Scientist: The target is the bacterial BREX-3 system P-loop-containing protein BrxF: MAPPLSNQVAAKIEKARQLYHRLVIVVGPPRSGKTSALRDLHDEHGWPLVNVNLALSEKLLELTAKQRALRVARIVDDIVQDQAGDTVLLDNIEMLFHPELKQDPLRLLQSLSRNRTIVATWRGVQLGSSLTYAAPDHPEFRRFEEPQALIVSSGDVPGSSGATSTQEHSA

The starting nanobody, numbered sequentially, is: QLQLVESGGGLVQAGGSMRLSCAASGSISSAIDGWHRQAPGKQRELVAAIWGDGPDYDDSVKGRFTISRDNTKNTVYLQMNSLKVEDTAVYYCARLDLGKGDQNYWGQGTQVTVSS

Colleague: All structures and binding outcomes here are model predictions, not measurements.

Scientist: The first step changes the binder's G to I at position 54, in CDR2, where glycine has no steady target contact. What happens?

Colleague: It is predicted to bind far more weakly, with no reliable placement on the target. The contacts don't explain why.

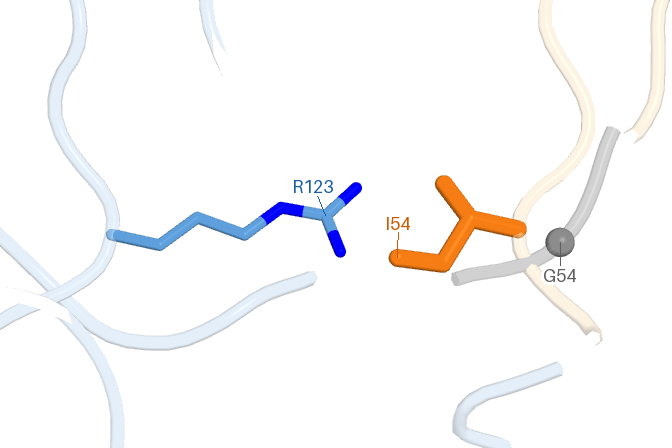
G to I at position 54 near target R123, with the old residue gray, the new orange and the target blue. Only one of the repeated predictions is pictured each time, with dashes for its possible hydrogen bonds; the text counts only contacts that most of the models share.

Scientist: Next come W to L at position 51 and N to T at 104. In CDR2, W51 rests against target N53, E94 and M95; in CDR3, N104 touches target L61 and hydrogen-bonds to its backbone.

Colleague: The pair comes out far behind in the prediction. No convincing complex forms, and neither mutation can be blamed alone.

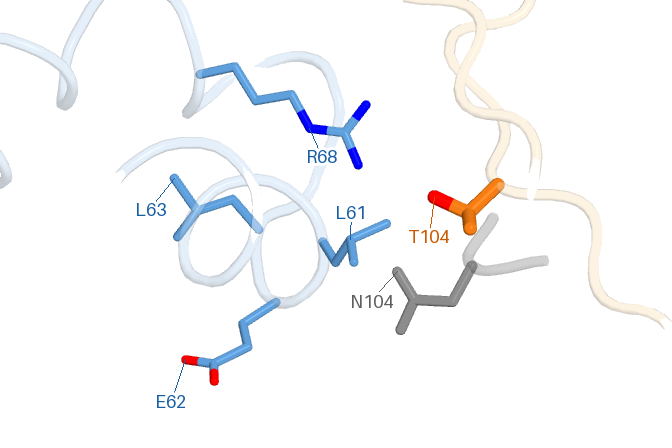
N to T at position 104 beside target L61, E62, L63 and R68.

Scientist: What about L to I at position 96, L to Q at 98 and G to Q at 101? In CDR3, L96 meets target L60, L61 and R68, L98 meets target H98 and E100, and G101 shares a backbone hydrogen bond with target A65.

Colleague: Predicted affinity decreases sharply, leaving the placement uncertain. Disturbing two hydrophobic contacts at once may be responsible.

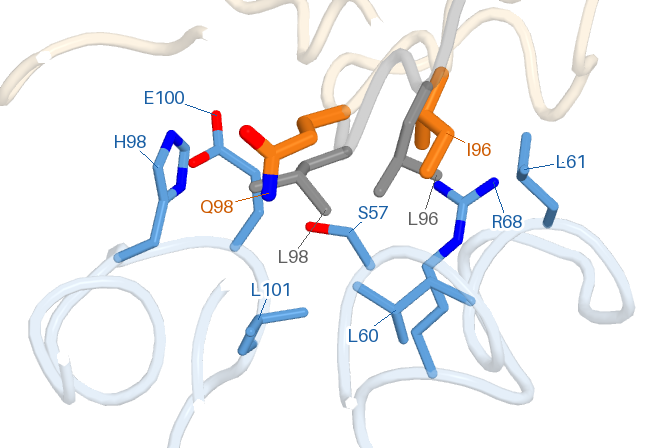
L to I at position 96 and L to Q at 98, with target L60, L61, R68, H98 and E100.

Scientist: Now I to L at position 32, D to P at 102 and N to T at 104. I32, in CDR1, touches target M95, D102 grazes target T64 and A65, and N104 holds target L61.

Colleague: The modelled interface improves, and this becomes the working design. L32 lies against the target's helical S57, L60 and L61, and P102 against target A65. T104 keeps the L61 contacts and hydrogen-bonds to target R68, which loses its bond to binder D97. Binder W51 trades target N53 for H98 and E100. Better hydrophobic coverage of the helix may help, though no mutation is isolated.

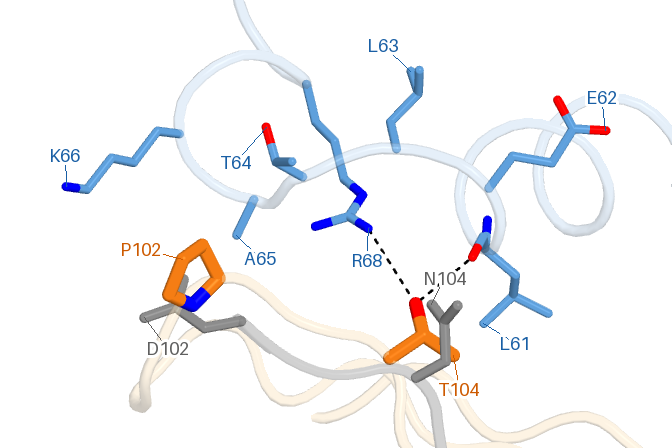
N to T at position 104 and D to P at 102, near target L61, A65 and R68.

Scientist: From there, take W to L at position 51 and D to L at 56. W51 now touches target M95, H98, E100 and L101, while D56 hydrogen-bonds to target N53.

Colleague: That is predicted to bind more weakly. L51 retains only M95 and H98, and L56 touches N53 without the hydrogen bond. Either loss could matter.

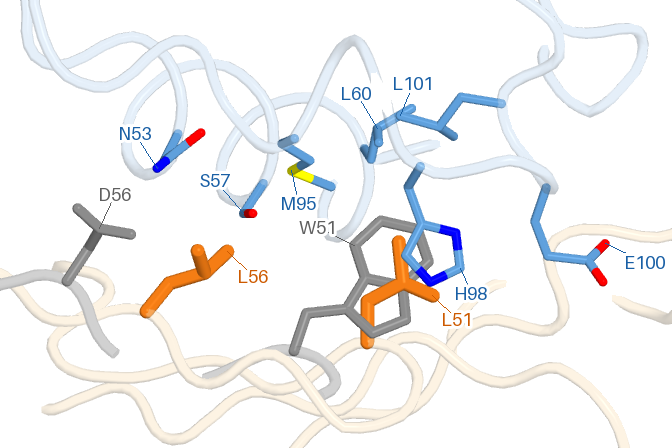
W to L at position 51 and D to L at 56, with target N53, M95 and H98.

Scientist: And L to R at position 32, Y to A at 57 and G to P at 101? L32 covers the target helix, Y57 makes a backbone hydrogen bond to target N51, and G101 now lacks a steady contact.

Colleague: They are predicted to be severely damaging, with no dependable binding arrangement. A charge against the target's leucines is one plausible cause.

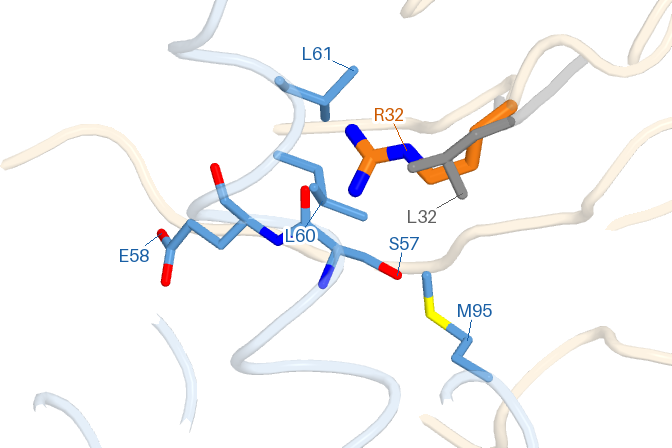
L to R at position 32, overlaid on the earlier pose beside target S57, L60 and L61.

Scientist: Consider D to A at position 56 and T to V at 104. D56 hydrogen-bonds to target N53, and T104 to target R68 and the L61 backbone.

Colleague: Predicted affinity decreases. A56 touches target N53 and L54, and V104 still meets L61, but those hydrogen bonds vanish. Valine resembles threonine without its hydroxyl, so the polar groups probably matter at one or both positions.

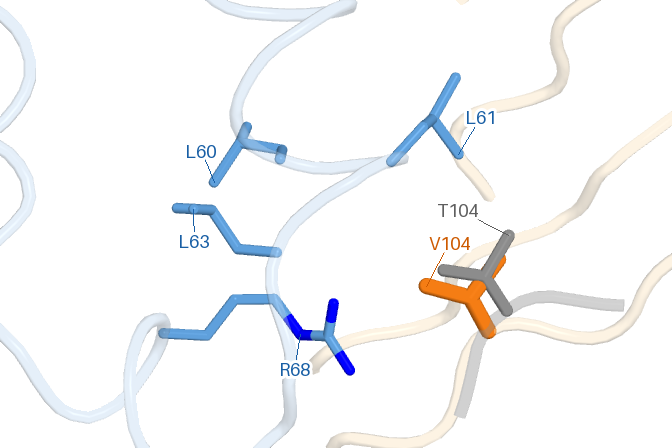
T to V at position 104 with target L60, L61, L63 and R68.

Scientist: What of L to G at position 32 alone, where leucine contacts target S57, L60 and L61?

Colleague: It falls far behind in the prediction and cannot be placed reliably. Glycine presumably removes the hydrophobic contact and may loosen CDR1.

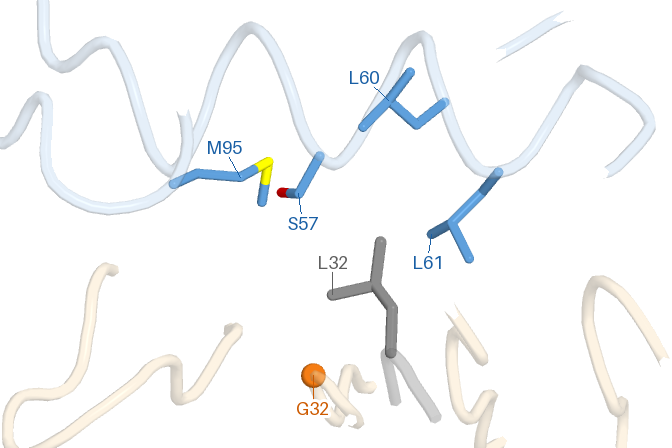
L to G at position 32 near target S57, L60, L61 and M95.

Scientist: This step repeats G to I at position 54, now on the working design. The glycine still has no steady partner.

Colleague: Here it is predicted to bind more tightly, and it is kept. I54 rests on target E94 and M95, while binder D56 gains a hydrogen bond to target N51 and contact with N92. This mutation badly hurt the starting design, so the three intervening mutations may position CDR2 where isoleucine fits.

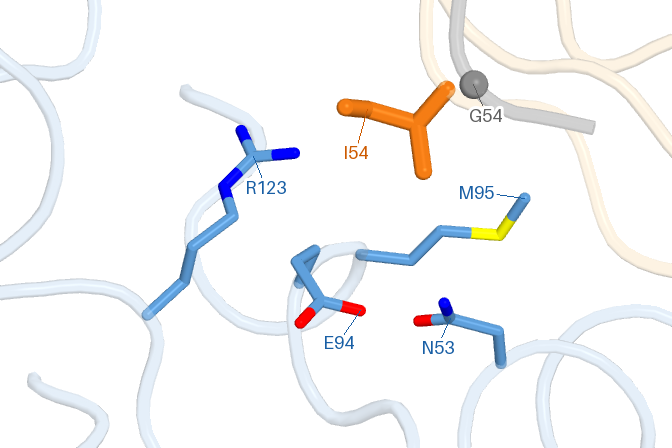
G to I at position 54 with target N53, E94, M95 and R123.

Scientist: Next are D to F at position 53, D to R at 56 and P to A at 102. D53 brushes target H138, D56 bonds to target N51 and N53 near negatively charged E94, and P102 makes a backbone hydrogen bond to target R68.

Colleague: The modelled interface deteriorates badly, leaving no trustworthy pose. Arginine might seem suited to E94, but it could disrupt aspartate's hydrogen bonds. The other mutations may also contribute.

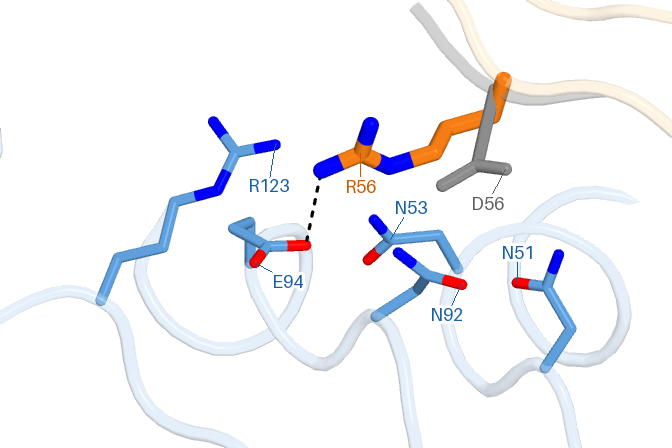
D to R at position 56 among target N51, N53, N92 and E94.

Scientist: How about R to L at position 95 and T to F at 104? R95 only skims target L61, while T104 touches it and bonds to its backbone.

Colleague: Predicted affinity decreases steeply, and no clear docking emerges. Phenylalanine is bulky and cannot supply that hydrogen bond, which may be part of the cost.

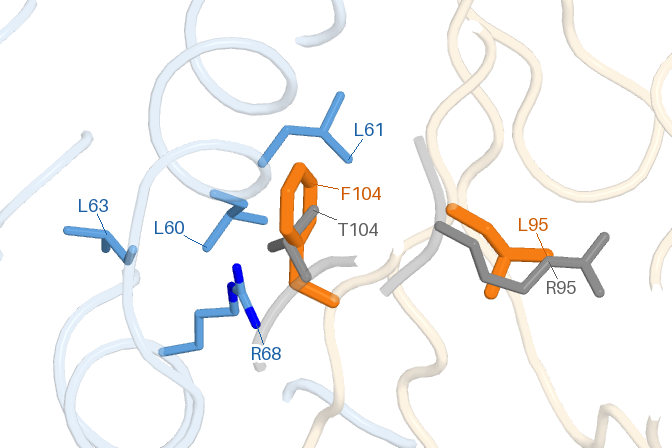
T to F at position 104 and R to L at 95, near target L60, L61 and L63.

Scientist: And Q to K at position 103, where glutamine lightly touches target A65 and R68?

Colleague: It comes out behind in the prediction. K103 grazes R68, and contacts elsewhere disappear, including binder S30's hydrogen bond to target H98. Repulsion between lysine and arginine is a possible reason.

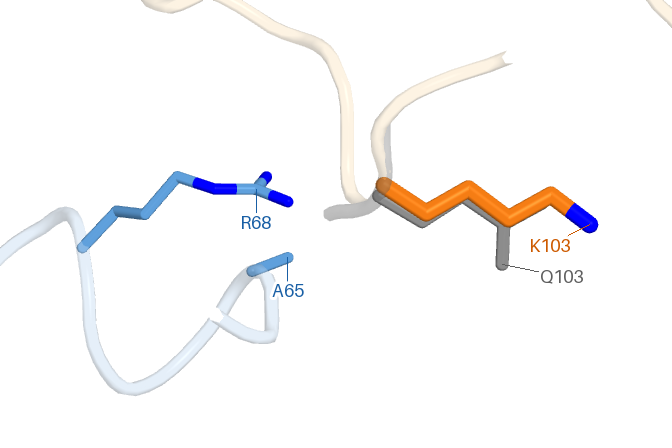
Q to K at position 103 beside target A65 and R68.

Scientist: Now D to I at position 56, D to M at 58 and T to F at 104. D56 bonds to target N51 and N53, D58 rests on target L54, and T104 bonds to target L61's backbone.

Colleague: This is predicted to bind much more weakly. I56 touches target N53, L54 and M95, M58 hardly reaches L54, and F104 meets target L61 and L63. Hydrophobic contact apparently cannot replace the lost hydrogen bonds.

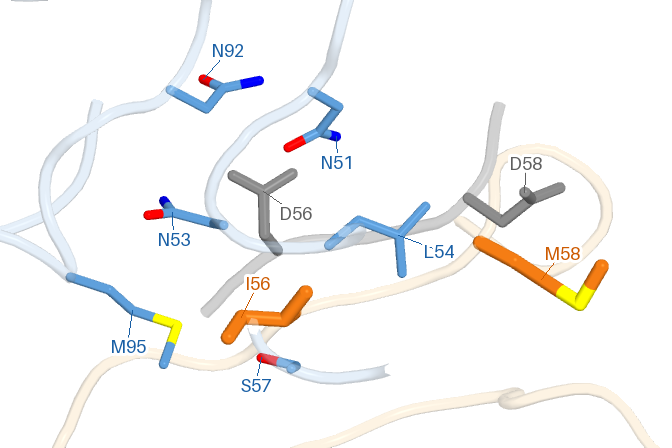
D to I at position 56 and D to M at 58, with target N51, N53 and L54.

Scientist: Take L to T at position 32 with R to L at 95. L32 lies on target S57, L60 and L61, and R95 brushes L61.

Colleague: Together they are predicted to be highly damaging, with no settled placement. Threonine may be too small and polar for that patch, although binder L95 also appears in another large setback.

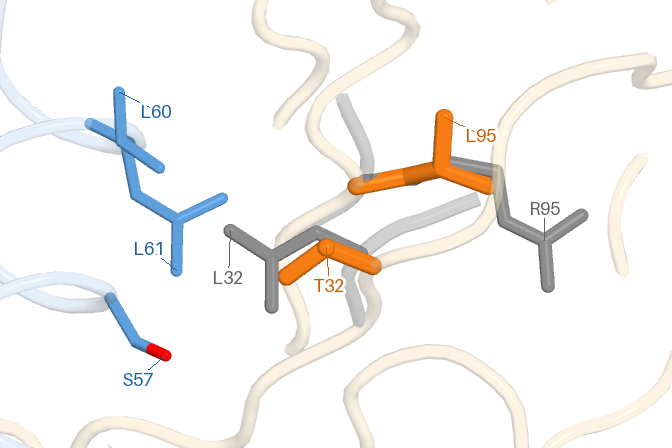
L to T at position 32 and R to L at 95, overlaid on the earlier pose near target S57, L60 and L61.

Scientist: What about W to L at position 51 with G to N at 101? W51 touches target L60, M95, H98 and L101 and hydrogen-bonds to H98; binder G101 has no steady contact.

Colleague: Predicted affinity increases, and both join the working design. L51 keeps target M95, H98 and L101, and binder N101 reaches target K66. Binder L96 gains target L70, and P102 pairs its backbone with target Q67. A better-seated CDR3 may explain the gain. Leucine is evidently acceptable at 51 here, hinting that its earlier pairing with L56 suffered from losing aspartate.

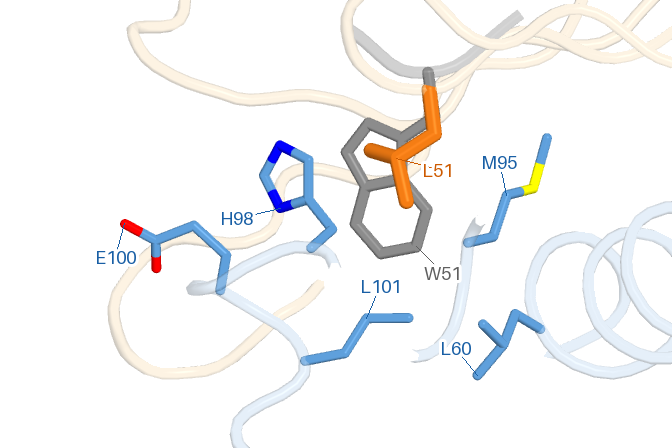
W to L at position 51 among target L60, M95, H98 and L101.

Scientist: Then come L to D at position 51, Y to R at 57 and L to I at 96. L51 meets target M95, H98 and L101, Y57 grazes target N51 and L54, and L96 touches target L60 and L70.

Colleague: The variant lands far behind in the prediction, without a credible pose. Burying aspartate against methionine and leucine is probably costly, though its effect isn't separated.

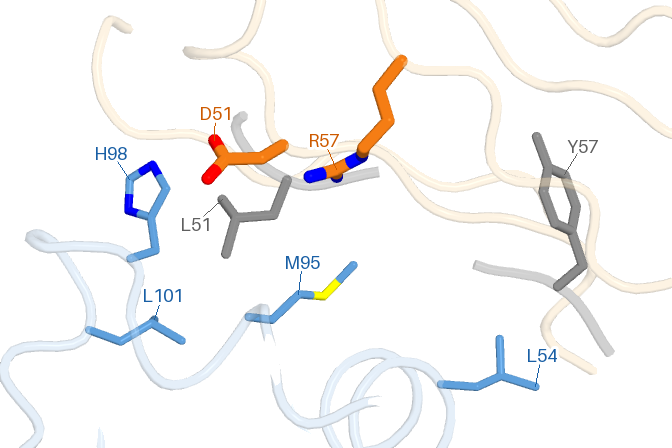
L to D at position 51 and Y to R at 57, overlaid on the earlier pose with target L54, M95, H98 and L101.

Scientist: Which design is best overall?

Colleague: The one carrying L32, L51, I54, N101, P102 and T104, predicted to bind far more tightly than the start, with a confidently modelled interface: QLQLVESGGGLVQAGGSMRLSCAASGSISSALDGWHRQAPGKQRELVAAILGDIPDYDDSVKGRFTISRDNTKNTVYLQMNSLKVEDTAVYYCARLDLGKNPQTYWGQGTQVTVSS

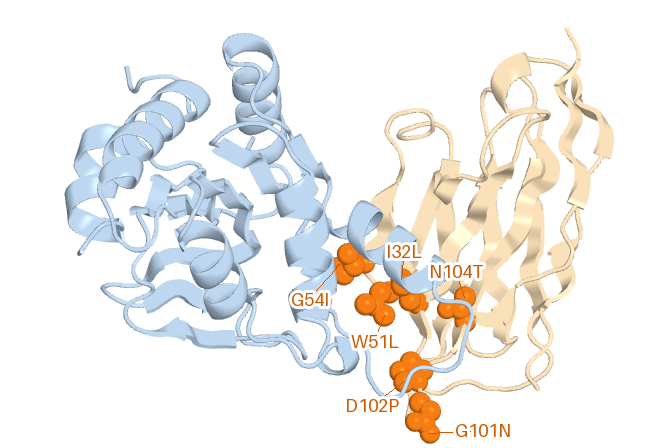
The final complex, with the target pale blue, the binder pale orange and mutated side chains as orange spheres.

Scientist: So what does this target want from a binder?

Colleague: The predictions favor hydrophobic side chains on two patches. Binder L32 and L96 cover the area around target L60 and L61, while binder L51, I54 and L98 cover that around target M95 and L101. I54 helps only in a suitable background.

Alongside these, they favor small hydrogen-bonding residues: aspartate at 56 for target N51 and N53, and threonine at 104 for the backbone around target L61. Binder N101 and P102 fit against the target loop at K66 and Q67.

They disfavor glycine at 32 and lysine at 103. Judging from combined mutations only, they also argue against polar residues at 32, charge at 51, leucine at 95, arginine at 56, and hydrophobic replacements at 56 or 104.